Side-chain changes in a minibinder against a Sutterella H-NS-like protein

The surface covered by the binder was mainly a long helical stretch near the N-terminus of the target, the DNA-binding protein H-NS-like C-terminal domain-containing protein from Sutterella. Aliphatic and aromatic side chains lay among charged ones along this stretch, and the first helix of the 94-residue minibinder ran beside them.

Target sequence: MTTDEILNKVANHRQKQRELEEEWGQLREQALQECLRLIETFEFSASELNFGKDGRQAKPVIKNVGAPKFQNPDGPETWTGRGKRPAWYIKAKEAGFTDEDMFIEPAAADTEALPT

Starting binder sequence: SESAAEREYRQYKKNEKLMELRLKRMKKIIKALKLIFPIMTLRMIAAAKKAAAGGKAKKKSPEDIEADELQDELDDVMDEIDDIEDEMAEVEAQ

The two are predicted to dock like this:
Amino acid sequence: MTTDEILNKVANHRQKQRELEEEWGQLREQALQECLRLIETFEFSASELNFGKDGRQAKPVIKNVGAPKFQNPDGPETWTGRGKRPAWYIKAKEAGFTDEDMFIEPAAADTEALPT
Amino acid sequence: SESAAEREYRQYKKNEKLMELRLKRMKKIIKALKLIFPIMTLRMIAAAKKAAAGGKAKKKSPEDIEADELQDELDDVMDEIDDIEDEMAEVEAQ
């Protein structure tokens, strides 16, 4: 392949790249509008969505959101492993339970999407 | 050895492939987002019907059946997104 052939292919690629970037911008705006529609329709708060609007990540206040990682050995409570440790988790560790004892396997966590 | 022009061309080809995959991934994300609203709306309607019946509905409502079908479609789209992300990682590693 000659140098002139290579340079022509690079020029064609640059034109293609500009076209792809334009399409990306359009798709990104469309995705943003779908997200705004969902947020507005279901009234999600900024704290529920964990927006870091002031440059610091907001501390999540999450109940039963996401896949549970740990099961309370003495009750029905679960914990995602994110955020502040629950009182039952602290008590279980003091009682001698390990993280491995309370850990929910990822395959078992798939059942969370099924309501009881 | 490879010339500077040949190296630049190879890098542009890789970047073009990655951009095409990013676009494909974004299209699938938009499809997934468009499925969430009807799923949640149908689940809300089904829950309201169950509550109005005192929680004694014996059969799954038509709205729950339709939401299950849309959830299956959403799961398929999410699997496609995962596959695209794997392909992007493979191209980046080249």
């Amino acid at each position: 392949m000659t140098t002139d052939e290579i340079l022509n292919k690079v020029a064609n690629h640059r034109q293609k790249q500009r076209e792809l970037e334009e399409e990306w911008g359009q798709l990104r705006e469309q995705a943003l509008q779908e997200c705004l529609r969902l947020i507005e329709t279901f009234e999600f708060s900024a704290s529920e969505l964990n927006f870091g609007k002031d440059g610091r990540q907001a501390k999540p206040v999450i109940k039963n959101v996401g896949a549970p990682k740990f099961q309370n050995p003495d009750g029905p409570e679960t914990w995602t492993g994110r955020g502040k440790r629950p009182a039952w988790y602290i008590k279980a560790k003091e009682a001698g339970f390990t993280d491995e004892d309370m850990f929910i396997e990822p395959a078992a966590a798939d059942t969370e999407a099924l309501p009881t | 050895s490879e010339s500077a022009a040949e190296r630049e061309y190879r890098q542009y080809k890789k970047n073009e492939k990655l951009m095409e995959l990013r676009l494909k991934r974004m299209k699938k994300i938009i499809k997934a987002l468009k499925l969430i609203f009807p799923i949640m709306t149908l689940r809300m309607i089904a829950a309201a019907k169950k509550a109005a019946a005192g929680g004694k509905a014996k059969k799954k409502s038509p709205e729950d059946i339709e939401a299950d079908e849309l959830q299956d479609e959403l799961d398929d789209v999410m699997d496609e997104i995962d596959d695209i992300e794997d392909e992007m990682a493979e191209v980046e590693a080249q």

All structures and effects on binding described here were computed rather than measured. Each mutant was made from, and compared with, the best design up to that point, called the parent.

Scoring Y9M suggested unchanged binding to the target. In the binder's first helix, tyrosine had rested against target K9 and V10, whereas methionine reached only K9. A distant contact appeared between binder D82 and target K84, with no net advantage, and the parent was kept.

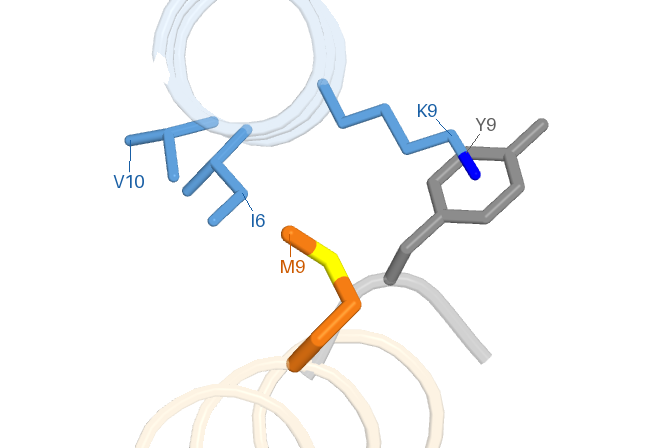
Y9M is shown with the old side chain in gray, the new one in orange, and target I6, K9 and V10 in blue. Only one of the repeated predictions is pictured each time, with dashes for its possible hydrogen bonds; the description keeps to bonds found in a majority of the models.

Carrying E16I, the binder was predicted to bind about as well as the parent. Glutamate had hydrogen-bonded to target H13 and touched K16, while isoleucine lay against target H13, K16, Q17 and L20. The broader packing may have offset the loss of both the hydrogen bond and a contact between binder M19 and target W24. Glutamate was retained.

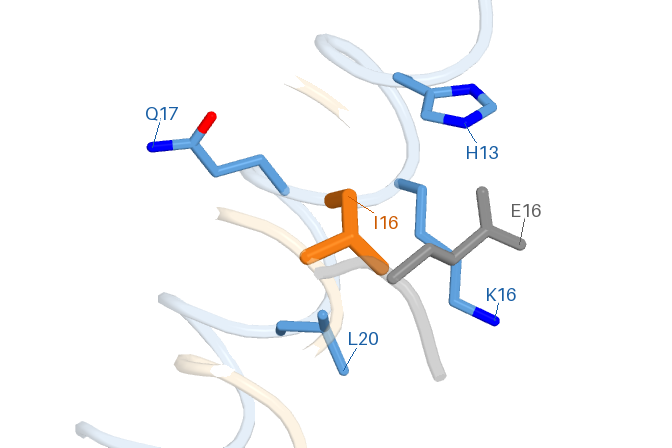
E16I is shown with target H13, K16, Q17 and L20.

The K34R mutant was scored as inconsequential for predicted binding. Arginine kept the lysine's contact with target E34 and added a salt bridge to it. Surface ion pairs compete with water, which may explain why this one did not displace the parent.

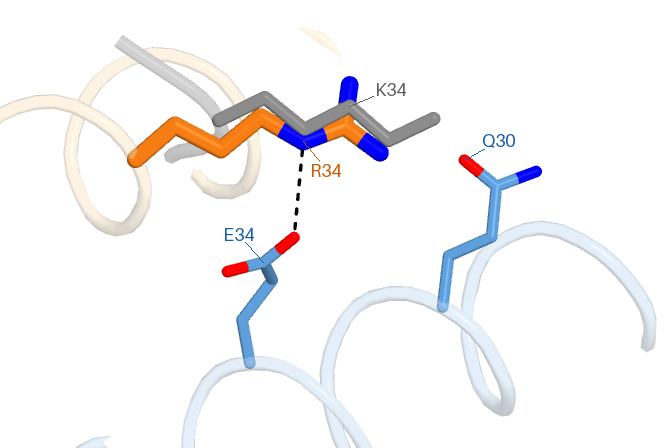
K34R is shown beside target Q30 and E34.

The predicted effect of F37H on binding, judged against the parent, was an improvement. Phenylalanine had sat against target R37, T41 and F42, near the end of the helical stretch. Histidine kept these neighbours and added target L38, while binder L23 reached target L27. A smaller, more polar ring may have fitted this partly polar site more comfortably. F37H was carried forward.

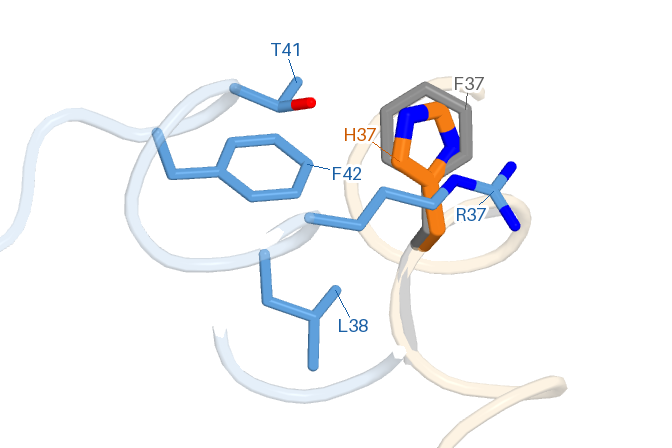
F37H is shown with target R37, L38, T41 and F42, with the old binder laid onto the new pose.

Evaluation of D82E, in the binder's second helix, pointed to no change in predicted binding. Aspartate had formed a salt bridge with target K63, but the longer glutamate found no lasting partner. The bridge apparently contributed little, and the parent stood.

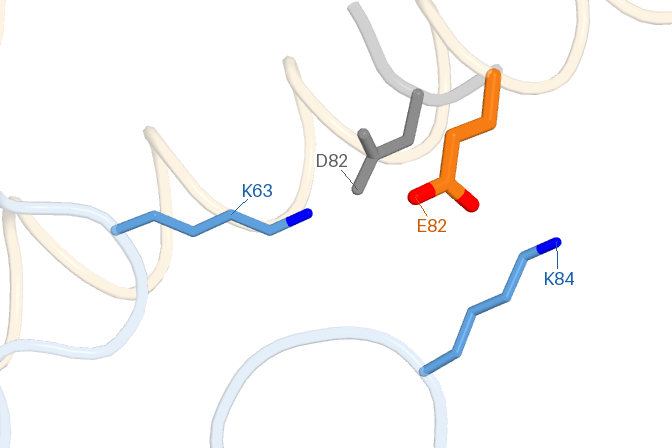
D82E is shown with target K63 and K84.

With E6F, the binder matched the parent in modelled binding. Glutamate, near the start of the first helix, had leaned on target I6, which phenylalanine only grazed. The ring thus made little use of its hydrophobic neighbour and was not adopted.

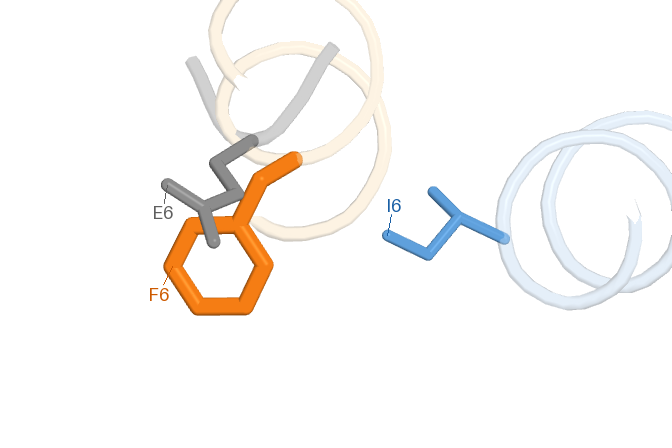
E6F is shown next to target I6.

The computed verdict on E8D was neutral. Glutamate had paired with target R14, whereas aspartate, one methylene shorter, made no persistent contact with the target. The salt bridge seemed dispensable in this parent, which was left unchanged.

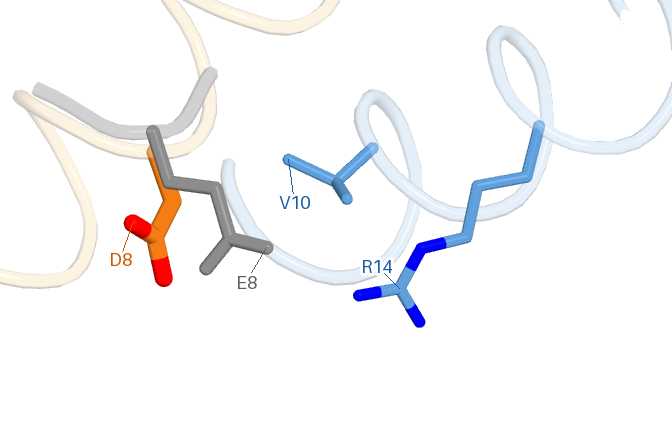
E8D is shown with target V10 and R14.

The expected effect of M26Q was a reduction in binding. Methionine, midway along the first helix, had lain against target W24 and L27, and glutamine kept only L27. The side chains are similar in length, so the likely cause was a polar amide placed against a hydrophobic patch. Methionine stayed.

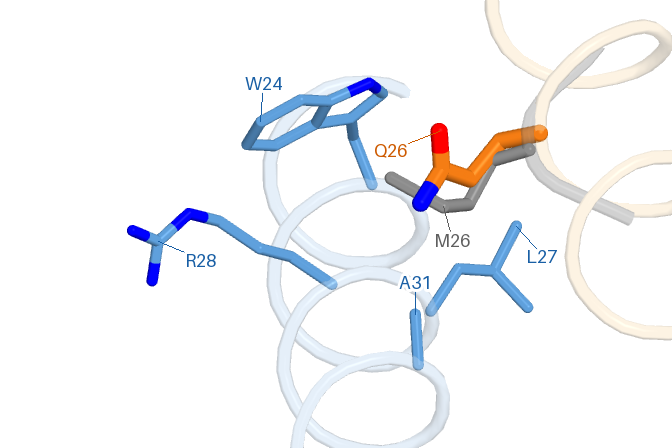
M26Q is shown among target W24, L27, R28 and A31.

Scoring K27R suggested binding equal to the parent's. Arginine reproduced both the lysine's salt bridge to target E23 and its contact with target L27. Either long, positively charged side chain appeared to serve, and lysine was kept.

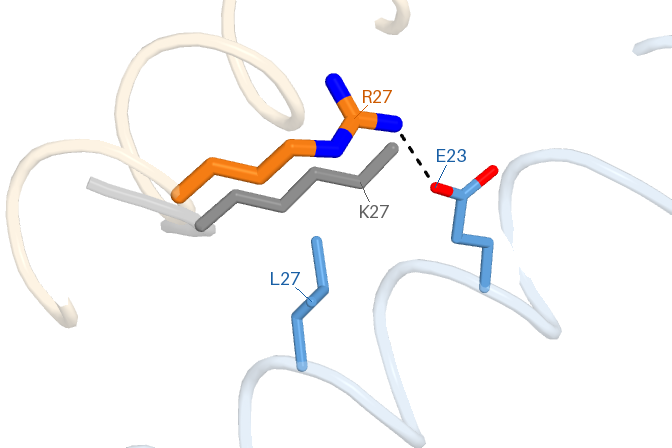
K27R is shown with target E23 and L27.

Carrying D72A, the binder was unchanged in predicted binding. Alanine removed a salt bridge between the second helix and target R82 and made no stable contact of its own, while binder E16 gained packing against target H13. This bridge also seemed to matter little, and the parent remained.

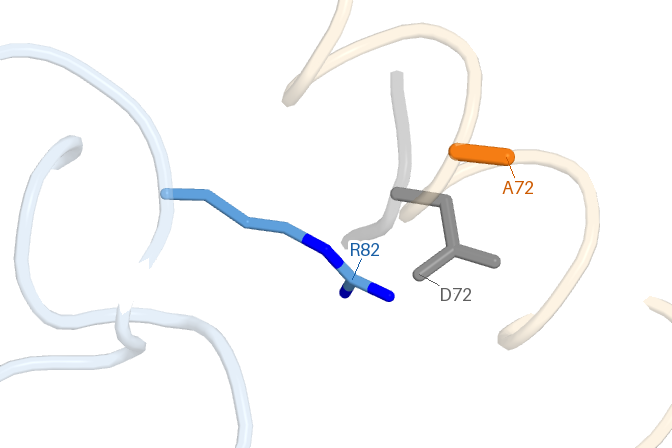
D72A is shown beside target R82.

The Y12A mutant was scored as beneficial for predicted binding. Tyrosine had contacted target V10, H13 and R14 and hydrogen-bonded to R14, whereas alanine touched only V10. The binder shifted, bringing its E8 against target V10 and R14 and its M19 against target Q17. Binder E6, I36 and M78 lost contact with target I6, I62 and K63, respectively. Removing the bulky ring plausibly let the helix settle better, outweighing the lost interactions. Y12A joined F37H in the parent.

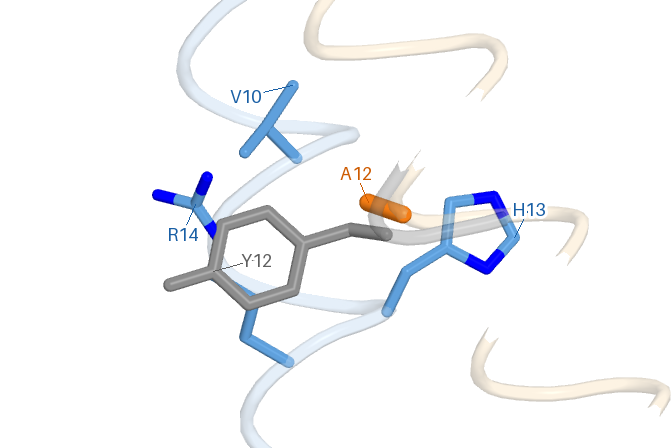
Y12A is shown with target V10, H13 and R14, with the old binder superposed on the new pose.

The modelled effect of M44F on binding was neutral. Methionine had touched target F42, but phenylalanine held no consistent contact with the target. Elsewhere, binder I36 regained target I62, and binder I39 and Q71 met target V65, perhaps in compensation. The mutation was set aside.

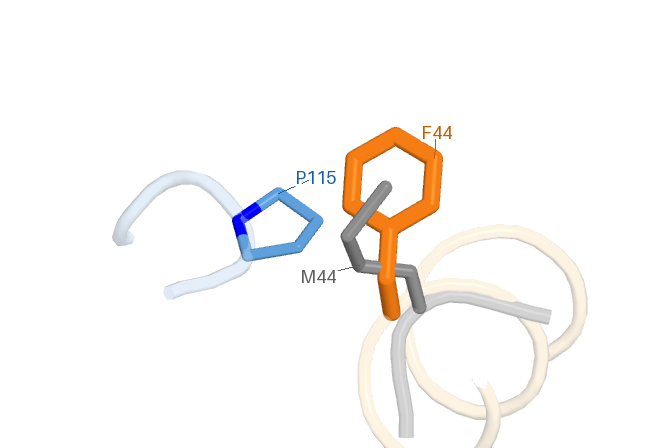
M44F is shown with target P115, with the old binder laid onto the new pose.

Assessment of I30Q indicated that predicted binding was about the same. Isoleucine had rested on target L27, Q30 and A31. Glutamine gave up L27 but hydrogen-bonded to the backbone of A31. Gains elsewhere, including a hydrogen bond from binder H37 to target R37, may have balanced contacts lost by binder E20 and K34. Isoleucine was retained.

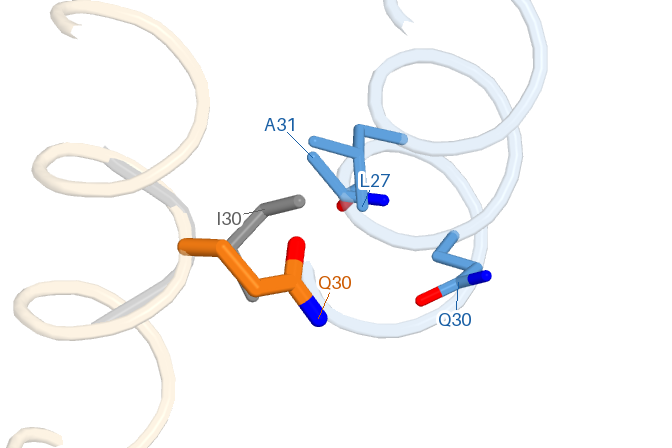
I30Q is shown with target L27, Q30 and A31, with the old binder overlaid on the new pose.

With R22F, the binder was predicted to bind less well than the parent. Arginine had lain against target W24, while phenylalanine met target V61 instead, in a shifted pose. Arginine's long, cationic side chain suits an indole ring, and losing that pairing probably contributed to the decline. The parent was kept.

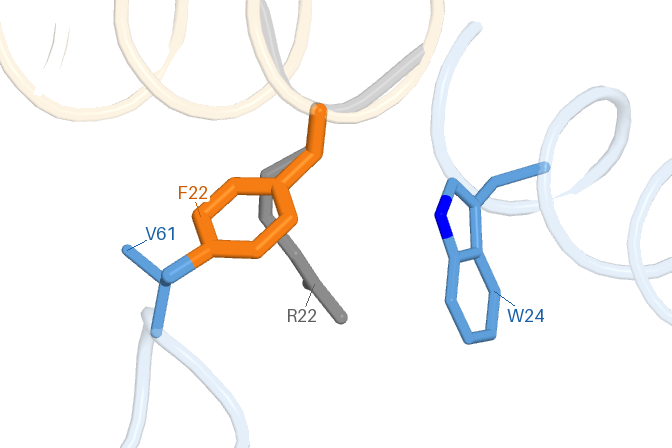
R22F is shown with target W24 and V61, with the old binder laid onto the new pose.

The computed verdict on A12H was strongly detrimental. Histidine exchanged the alanine's contact with target V10 for one with target H13, and the binder moved. Binder E8, M19 and M40 lost their packing against target R14, Q17 and F44, respectively. Since tyrosine had also fared worse than alanine, a ring here seemed to hinder the seating of the helix, although size alone did not explain so large a drop. Alanine stayed.

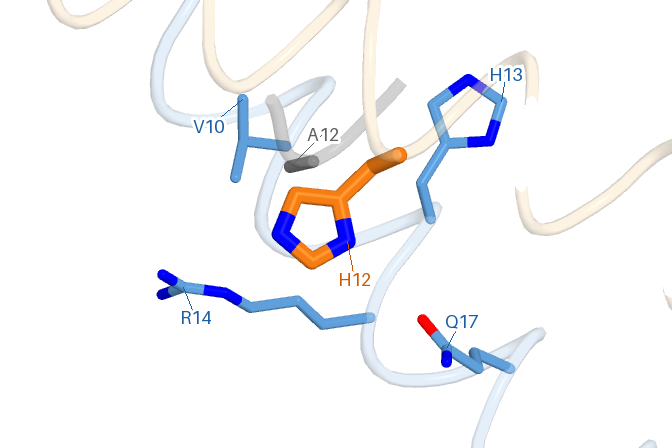
A12H is shown among target V10, H13, R14 and Q17.

The predicted effect of L23V on binding, judged against the parent, was an improvement. Leucine had contacted target L20, E23, W24 and L27, and valine kept all but L27. Binder E20 also lost its contact with target L20. These losses did not explain the gain, though the shorter side chain may have fitted more easily between the helices. L23V was carried forward.

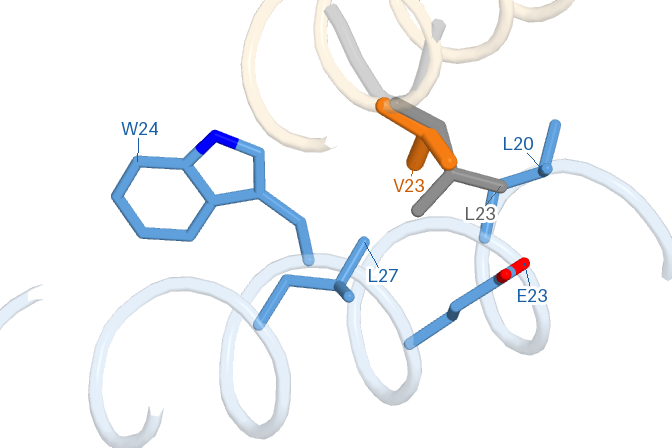
L23V is shown with target L20, E23, W24 and L27, with the old binder superposed on the new pose.

The best design overall was Y12A+L23V+F37H, which had a confidently modelled interface and was predicted to bind far better than the starting binder.

Final binder sequence: SESAAEREYRQAKKNEKLMELRVKRMKKIIKALKLIHPIMTLRMIAAAKKAAAGGKAKKKSPEDIEADELQDELDDVMDEIDDIEDEMAEVEAQ

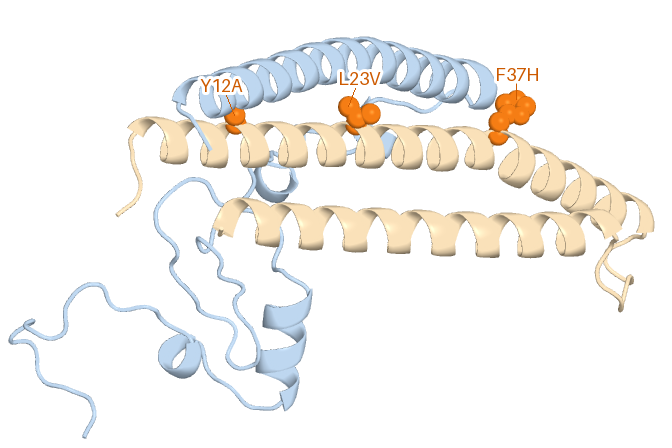
The final complex is shown with the target in pale blue, the binder in pale orange, and the side chains of Y12A+L23V+F37H as orange spheres.

Taken together, the predictions favored a long binder helix with a largely hydrophobic face. Binder M19, V23, M26 and I30 covered the central patch around target L20, W24 and L27, with binder R22 also against W24. Binder L33, I36 and M40, which were not varied, extended this face towards target L38 and F42. Among the residues tried, the preferred ones were a small alanine at binder position 12, arginine at 22, a compact valine at 23, a nonpolar methionine at 26 and histidine at 37. The changes to avoid were a ring at 12, phenylalanine at 22 and a polar amide at 26, although the same amide was tolerated at 30. Adding or removing individual salt bridges made little difference to predicted binding, whereas every gain came from a smaller side chain on the contacting face of the first helix.